Researcher: The target is ribose 5-phosphate isomerase B from Candidatus Woesearchaeota archaeon.

Target sequence: MKHIQGFIASDHRGFWLKDYLKHKYPLIDLGTFDDSKRVDYPDYAKKLCNLVKKENSKGILICGTGIGMSIAANRYKGIRAALCRDERDAEMARTHNDANVLVLAGDFIKGARADKIVEVFFKTRFSQETRHKNRIKKLG

Starting nanobody: QVQLVESGGGLVQAGGSLRLSCAASGSISSDNFMGWYRQAPGKQRELVAAIFSSGRTVYADSVKGRFTLSRDNAKNTVYLQMNSLKPEDTAVYYCNVLADARYWGQGTQVTVSS

Modelled complex:
Amino acid sequence: MKHIQGFIASDHRGFWLKDYLKHKYPLIDLGTFDDSKRVDYPDYAKKLCNLVKKENSKGILICGTGIGMSIAANRYKGIRAALCRDERDAEMARTHNDANVLVLAGDFIKGARADKIVEVFFKTRFSQETRHKNRIKKLG
Amino acid sequence: QVQLVESGGGLVQAGGSLRLSCAASGSISSDNFMGWYRQAPGKQRELVAAIFSSGRTVYADSVKGRFTLSRDNAKNTVYLQMNSLKPEDTAVYYCNVLADARYWGQGTQVTVSS
Repeated sequence: MKHIQGFIASDHRGFWLKDYLKHKYPLIDLGTFDDSKRVDYPDYAKKLCNLVKKENSKGILICGTGIGMSIAANRYKGIRAALCRDERDAEMARTHNDANVLVLAGDFIKGARADKIVEVFFKTRFSQETRHKNRIKKLG
Repeated sequence: QVQLVESGGGLVQAGGSLRLSCAASGSISSDNFMGWYRQAPGKQRELVAAIFSSGRTVYADSVKGRFTLSRDNAKNTVYLQMNSLKPEDTAVYYCNVLADARYWGQGTQVTVSS
């Protein structure tokens, strides 16, 4: 799995999906590290997005529905976070939007589906089409 | 199963140096990382540094330029050279492979006095 390296973080509701994925892929876990305490998902989005930008890497953020992590991550300039429900979402997020952060809904995404989404997200290259590059520039 | 043995902690004055080591035994995938986390009293555990089997390294901002992480893949051992230590580096340091939350060892105490 040499093409799957990056960072992963979650709040307490995303903890077990994160735990599942980090046993399969070399993802540096940024927390939370305990499922028994409620934590604030924006803190983990901040930690992960900072490293994704600094290292020019990819990352995974997980909360219950994925909505909060998606909102929080997209507040950081240079982060393009995509909430993906299936592998088609992941492919489009990569080919069209050059997404660098995958967001997953820990309440809804099961292990095997998560595997497919993660693998497609990390292996799919950005298309490099001029129209997509121009739109990405407008995001800032 | 992977077993981790941490060593090298101790008491040191500010400005000093320590070298931590972590040896992993057991079956480890070829596409992995090993790294160090730390936890000070009353604070959450935080990433300090990680190194992939490829040699690629990642450092927390608070330690970049002062700490150097290296890896001996033949021995599955990582070394954390900690220079210019500060009192805020005082913590229990934990080694981990793939950052699995269920497989934290005892850690090694680093105490930096002013």

Modeller: All structures and effects of sequence changes here are inferred from computational predictions, not measured.

Researcher: Numbering each chain sequentially, what does p.Val58Ala in the binder's CDR2 do?

Modeller: It is predicted to weaken binding. Valine rests against target Phe7, Ile28 and Glu55, while the shorter alanine no longer reaches Ile28. That lost hydrophobic contact probably explains the cost, and Val58 stays.

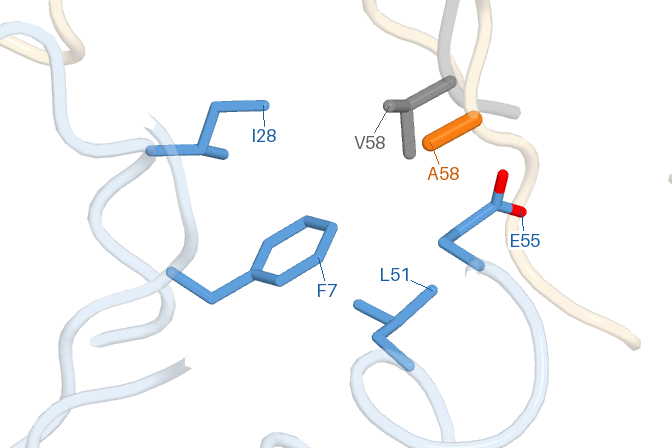
The change p.Val58Ala beside target Phe7, Ile28, Leu51 and Glu55, with the old side chain gray, the new one orange and target residues blue. Each close-up shows one of several predicted models, with close polar atoms joined by dashes; a bond that most other predictions lack is treated as absent in the text.

Researcher: What about p.Arg56Lys in CDR2 with p.Asp100Ser in CDR3?

Modeller: Predicted affinity is lower, so the starting design remains the incumbent. Lys56 hydrogen-bonds to the backbone of target Glu55, a residue arginine only grazes, while Ser100 loses a faint contact with target His23. Binder Tyr59 also loses its backbone hydrogen bond to target Lys54. Neither change can be blamed individually.

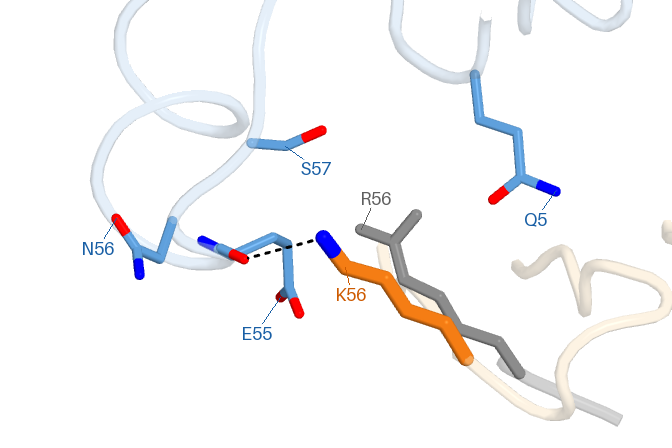
The change p.Arg56Lys near target Gln5, Glu55, Asn56 and Ser57.

Researcher: And p.Phe33Ile in CDR1?

Modeller: This is computed to be strongly favorable and becomes the incumbent. Phenylalanine lies against target Pro26, Leu27 and Ile28; isoleucine keeps Pro26 and Ile28. Its branched shape may fit this hydrophobic patch better, but no new contact explains so large a gain.

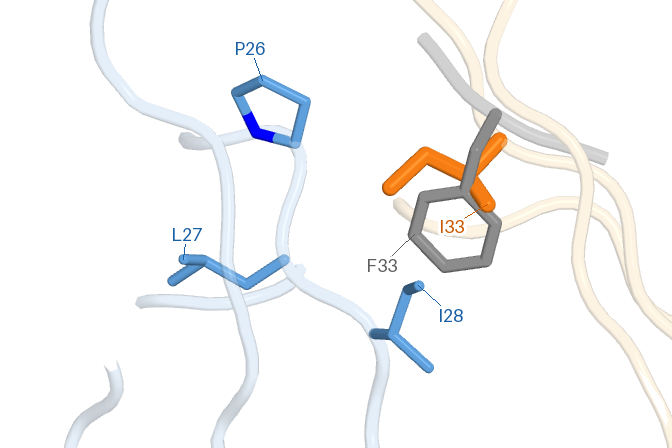
The change p.Phe33Ile beside target Pro26, Leu27 and Ile28.

Researcher: How does p.Phe52Tyr in CDR2 fare with p.Arg102Thr in CDR3?

Modeller: The pair is predicted to strengthen binding, and both carry forward. Tyr52 keeps the ring's contacts with target Gln5 and Ile28, adds Pro26, and hydrogen-bonds to the Gly6 and Pro26 backbone. Thr102 hydrogen-bonds through backbone and side chain to target His23, which arginine only brushes. Binder Arg56 trades its salt bridge with target Glu55 for a hydrogen bond to Gln5. Either change could supply the gain.

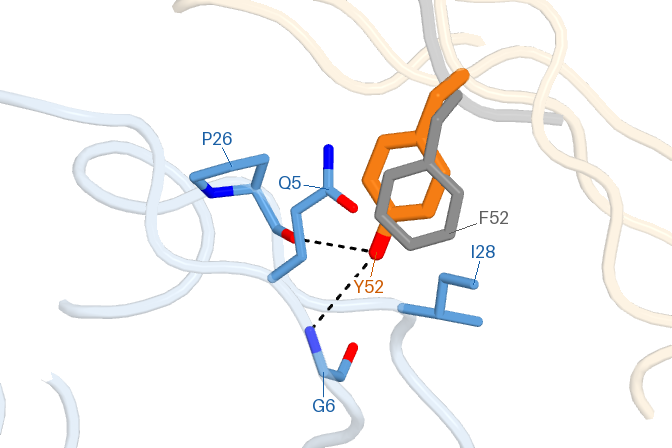
The change p.Phe52Tyr among target Gln5, Gly6, Pro26 and Ile28.

Researcher: What does p.Asp100Ser do alone?

Modeller: Predicted affinity is about the same, so the incumbent stays. Both side chains merely skim target His23, suggesting that the charge matters little.

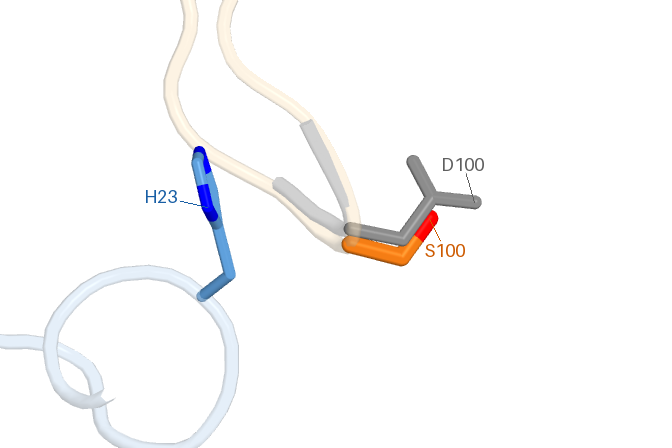
The change p.Asp100Ser near target His23.

Researcher: Suppose a step combines p.Tyr52Trp, p.Arg56Lys, p.Ala99Ser and p.Thr102Ser, across CDR2 and CDR3?

Modeller: That variant is expected to be a weaker binder and is dropped. Trp52 keeps the hydrogen bond to target Pro26 but not Gly6, and Lys56 loses the one to target Gln5. Ser102 still touches target His23 but bonds only through its backbone, while position 99 stays peripheral. The lost hydrogen bonds may together account for it.

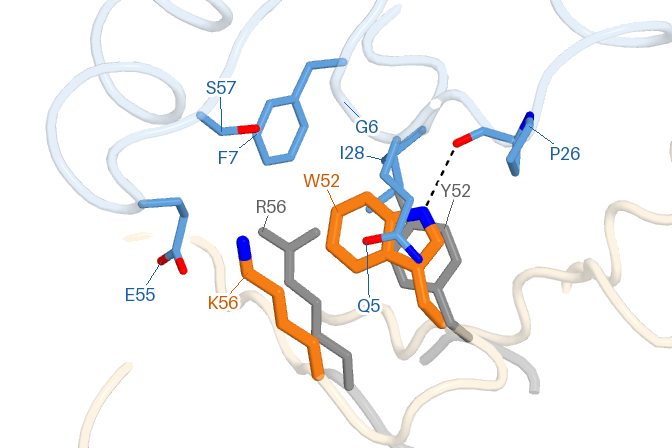
The changes p.Tyr52Trp and p.Arg56Lys near target Gln5, Gly6, Pro26, Ile28 and Glu55.

Researcher: And p.Asp100Thr?

Modeller: It is computed to be roughly neutral and is not kept. Like aspartate, threonine hardly reaches target His23.

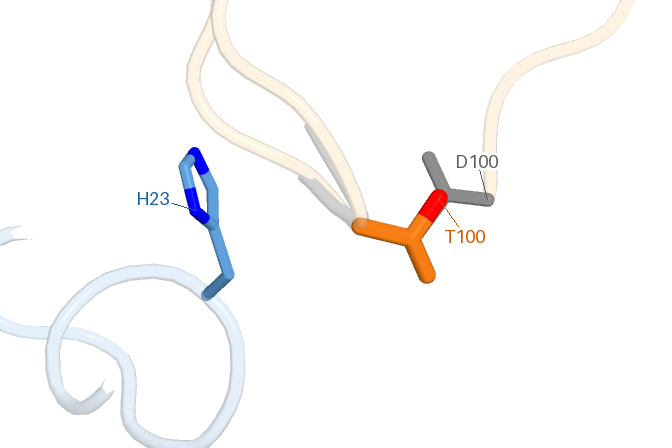
The change p.Asp100Thr beside target His23.

Researcher: What happens with p.Ile33Val?

Modeller: Predicted affinity is far lower, so Ile33 stays. Valine, one carbon smaller, holds target Ile28 but loses Pro26. Binder Tyr52 also loses its packing and hydrogen bond there, although binder Leu98 gains contact with target Pro26 and Leu27. Isoleucine's reach may help seat the neighboring loop.

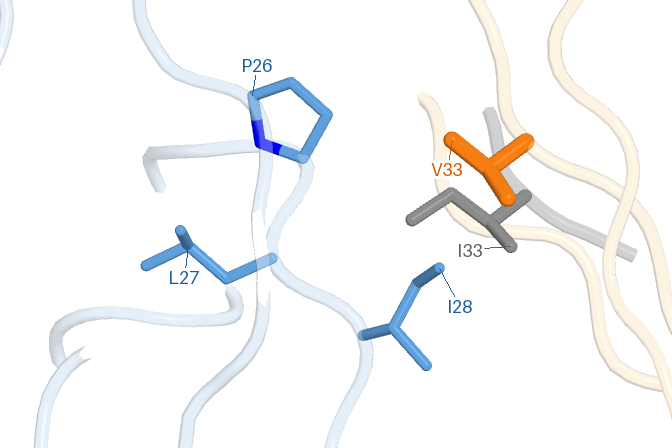
The change p.Ile33Val beside target Pro26, Leu27 and Ile28.

Researcher: What of p.Asp31Asn, p.Tyr52Met, p.Leu98Pro and p.Thr102Ser, spanning all three CDRs?

Modeller: Together they are computed to be strongly unfavorable, and none is kept. Met52 lacks tyrosine's hydroxyl and its bonds to the target backbone. Pro98 loosens contact with target Lys22, Ser102 loses the hydrogen bonds to target His23, and Asn31 gains only a glancing contact with target Pro26. The cost may be shared among them.

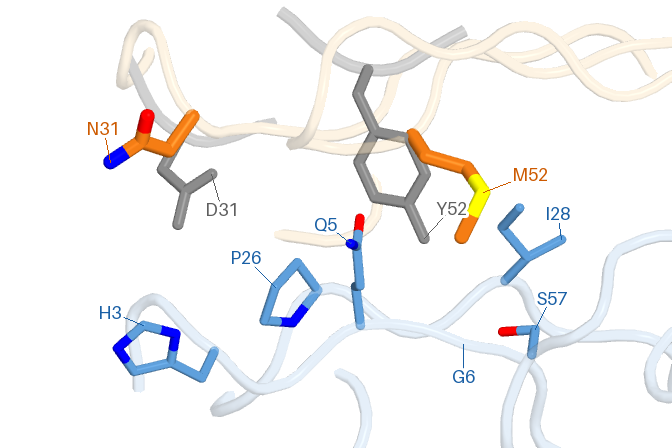
The changes p.Tyr52Met and p.Asp31Asn near target Gln5, Gly6, Pro26 and Ile28.

Researcher: How about p.Ile33Pro?

Modeller: It is predicted to weaken binding greatly, leaving the incumbent in place. Proline keeps target Pro26 but loses Ile28, the reverse of valine, and binder Tyr52 again parts from target Pro26. Position 33 apparently needs to span both residues.

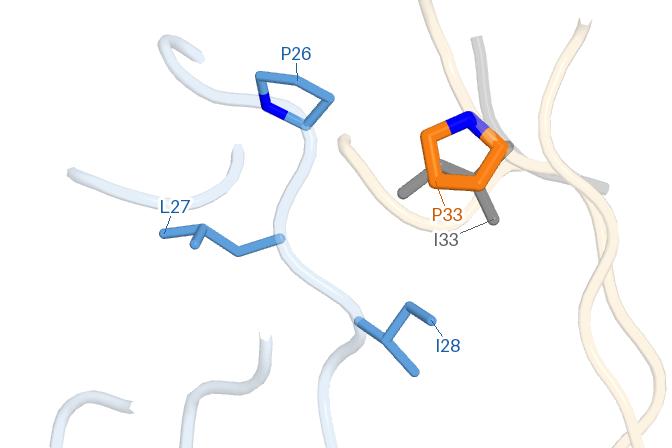
The change p.Ile33Pro beside target Pro26, Leu27 and Ile28.

Researcher: What do p.Ser53Pro and p.Ser54Thr do in CDR2?

Modeller: The result is expected to be a much weaker binder, so the incumbent stays. Neither serine has a stable target contact, nor does Pro53, and Thr54 just brushes target Gln5. Binder Tyr52 and Arg56 lose their hydrogen bonds to target Pro26 and Gln5, respectively, though Arg56 regains its salt bridge. The loop may have shifted.

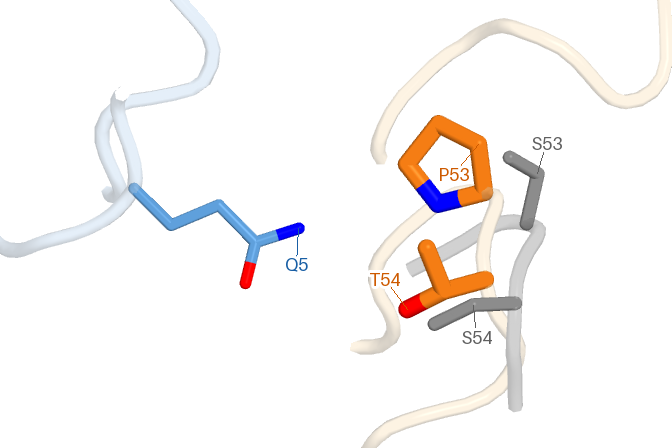
The changes p.Ser53Pro and p.Ser54Thr near target Gln5.

Researcher: And p.Leu98Arg in CDR3?

Modeller: Predicted affinity hardly moves, and leucine stays. Leucine leans on target Lys22; arginine keeps that contact, adds His23, and hydrogen-bonds to the backbone of Lys22 and Leu27. The cost of confining a long, charged side chain might offset those bonds.

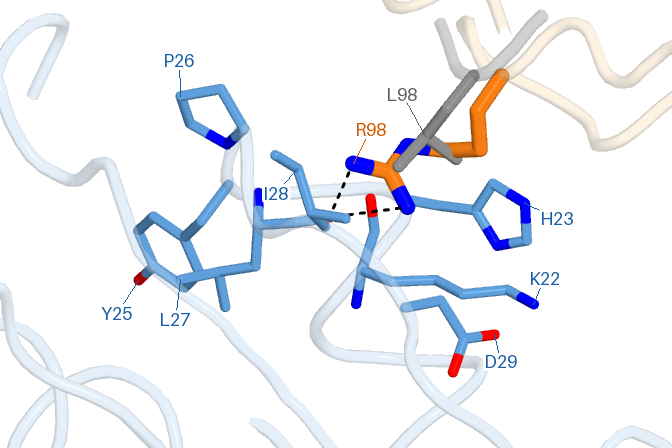
The change p.Leu98Arg among target Lys22, His23, Pro26 and Leu27.

Researcher: What if p.Ser53Pro, p.Ser54Thr, p.Leu98Gln and p.Asp100Ser come together?

Modeller: Predicted affinity is higher, and all four enter the incumbent. Gln98, with its neutral amide, hydrogen-bonds to the backbone of target Lys22 and Leu27. Pro53 now meets target Pro26, Thr54 hydrogen-bonds to target Gln5, and Ser100 stays marginal. Binder Arg56 switches from target Gln5 to Glu55. Since the CDR2 pair alone is strongly unfavorable and Ser100 alone is neutral, Gln98 may help the pair settle, but it is never tested by itself.

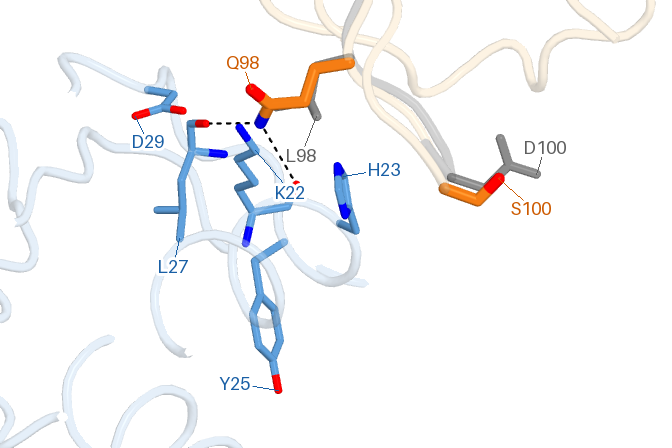
The changes p.Leu98Gln and p.Asp100Ser near target Lys22, His23 and Leu27.

Researcher: How does p.Ile33Glu fare with p.Tyr52Phe?

Modeller: This step is computed to be highly unfavorable and is discarded. Glu33 hydrogen-bonds to the backbone of target Leu27 but gives up Ile28, and brings charge to a hydrophobic patch. Phe52 has no hydroxyl to bond with target Gly6, and binder Gln98 loses its bond to target Lys22. Both changes could contribute.

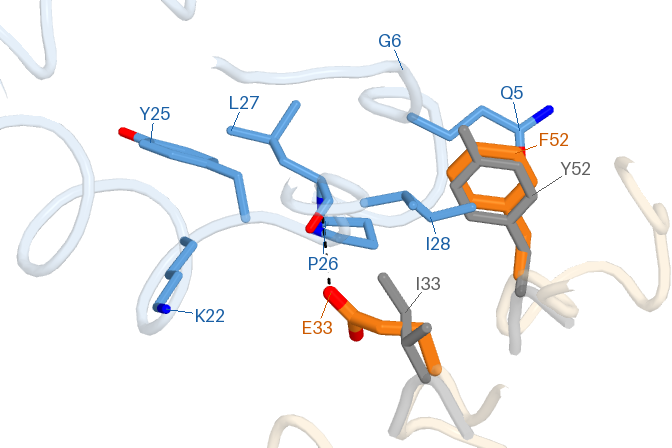
The changes p.Ile33Glu and p.Tyr52Phe among target Gln5, Gly6, Pro26, Leu27 and Ile28.

Researcher: And p.Tyr52Trp with p.Ala99Ser?

Modeller: Binding is predicted to be essentially unchanged, so neither is adopted. Trp52 preserves tyrosine's contacts, including the bond to target Gly6, and adds contact with Phe7 and a bond to the Pro26 backbone. Ser99, like alanine, only grazes target Lys22 and His23. Another aromatic hydrogen-bond donor seems acceptable at 52 here.

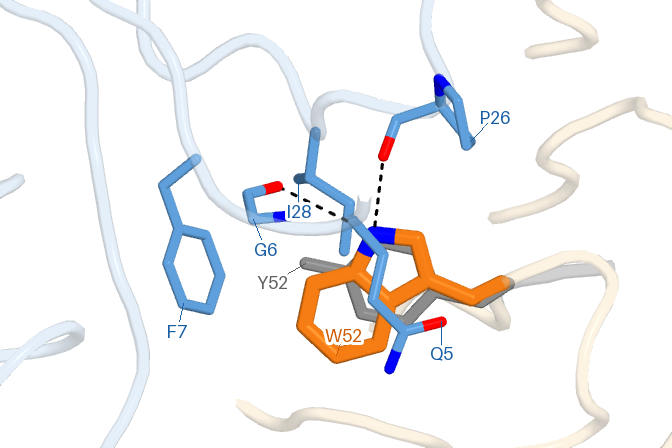
The change p.Tyr52Trp among target Gln5, Gly6, Phe7, Pro26 and Ile28.

Researcher: What about p.Ile33Val with p.Tyr52Ser?

Modeller: Predicted affinity is far lower, and the incumbent stands. The variant cannot be placed reliably on the target, so its contacts are unknown. Shrinking two side chains that cover target Pro26 and Ile28 plausibly removes central packing.

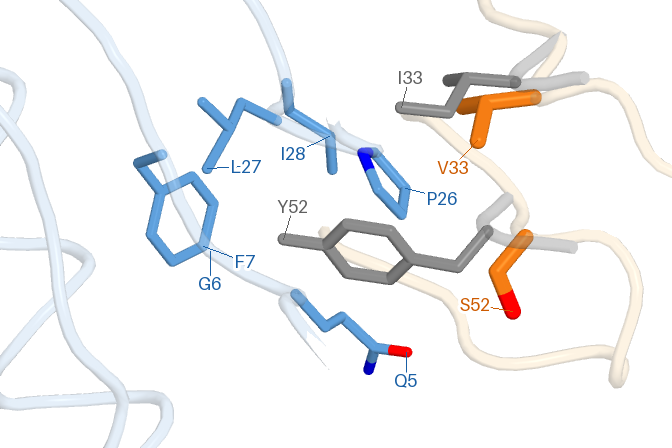
The changes p.Ile33Val and p.Tyr52Ser, laid onto the earlier design's pose, near target Gln5, Gly6, Pro26 and Ile28.

Researcher: Which design is best overall?

Modeller: The one carrying p.Phe33Ile, p.Phe52Tyr, p.Ser53Pro, p.Ser54Thr, p.Leu98Gln, p.Asp100Ser and p.Arg102Thr. It is expected to be a much stronger binder than the start, with a confidently predicted interface.

Its sequence: QVQLVESGGGLVQAGGSLRLSCAASGSISSDNIMGWYRQAPGKQRELVAAIYPTGRTVYADSVKGRFTLSRDNAKNTVYLQMNSLKPEDTAVYYCNVQASATYWGQGTQVTVSS

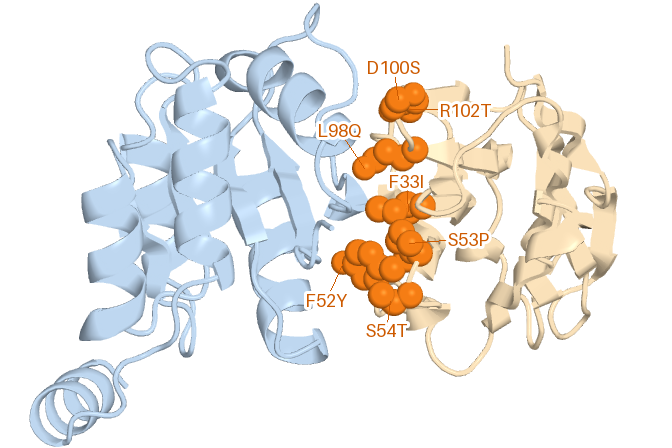
The whole final complex, with the target pale blue, the binder pale orange and side chains that differ from the start as orange spheres.

Researcher: What does this target want from a binder?

Modeller: The predictions favor hydrophobic cover over target Pro26 and Ile28: isoleucine at binder position 33, valine rather than alanine at 58, and an aromatic at 52 that can donate a hydrogen bond to the target backbone. Around that core they favor neutral polar groups, with Gln98 reaching the target backbone and Thr102 meeting target His23, though both are supported only in combination. Binder Pro53 and Thr54 are favored only alongside the CDR3 changes, while position 100 tolerates aspartate, serine or threonine.

The framework contacts are untested but persist: binder Tyr37, Arg45 and Trp104 against target Phe33, binder Leu47 against target Ile28 and Leu30, and binder Asp61 paired with target Lys54. The predictions argue against phenylalanine, valine or proline at binder position 33 and, less directly, against charge there or a nonaromatic side chain at 52.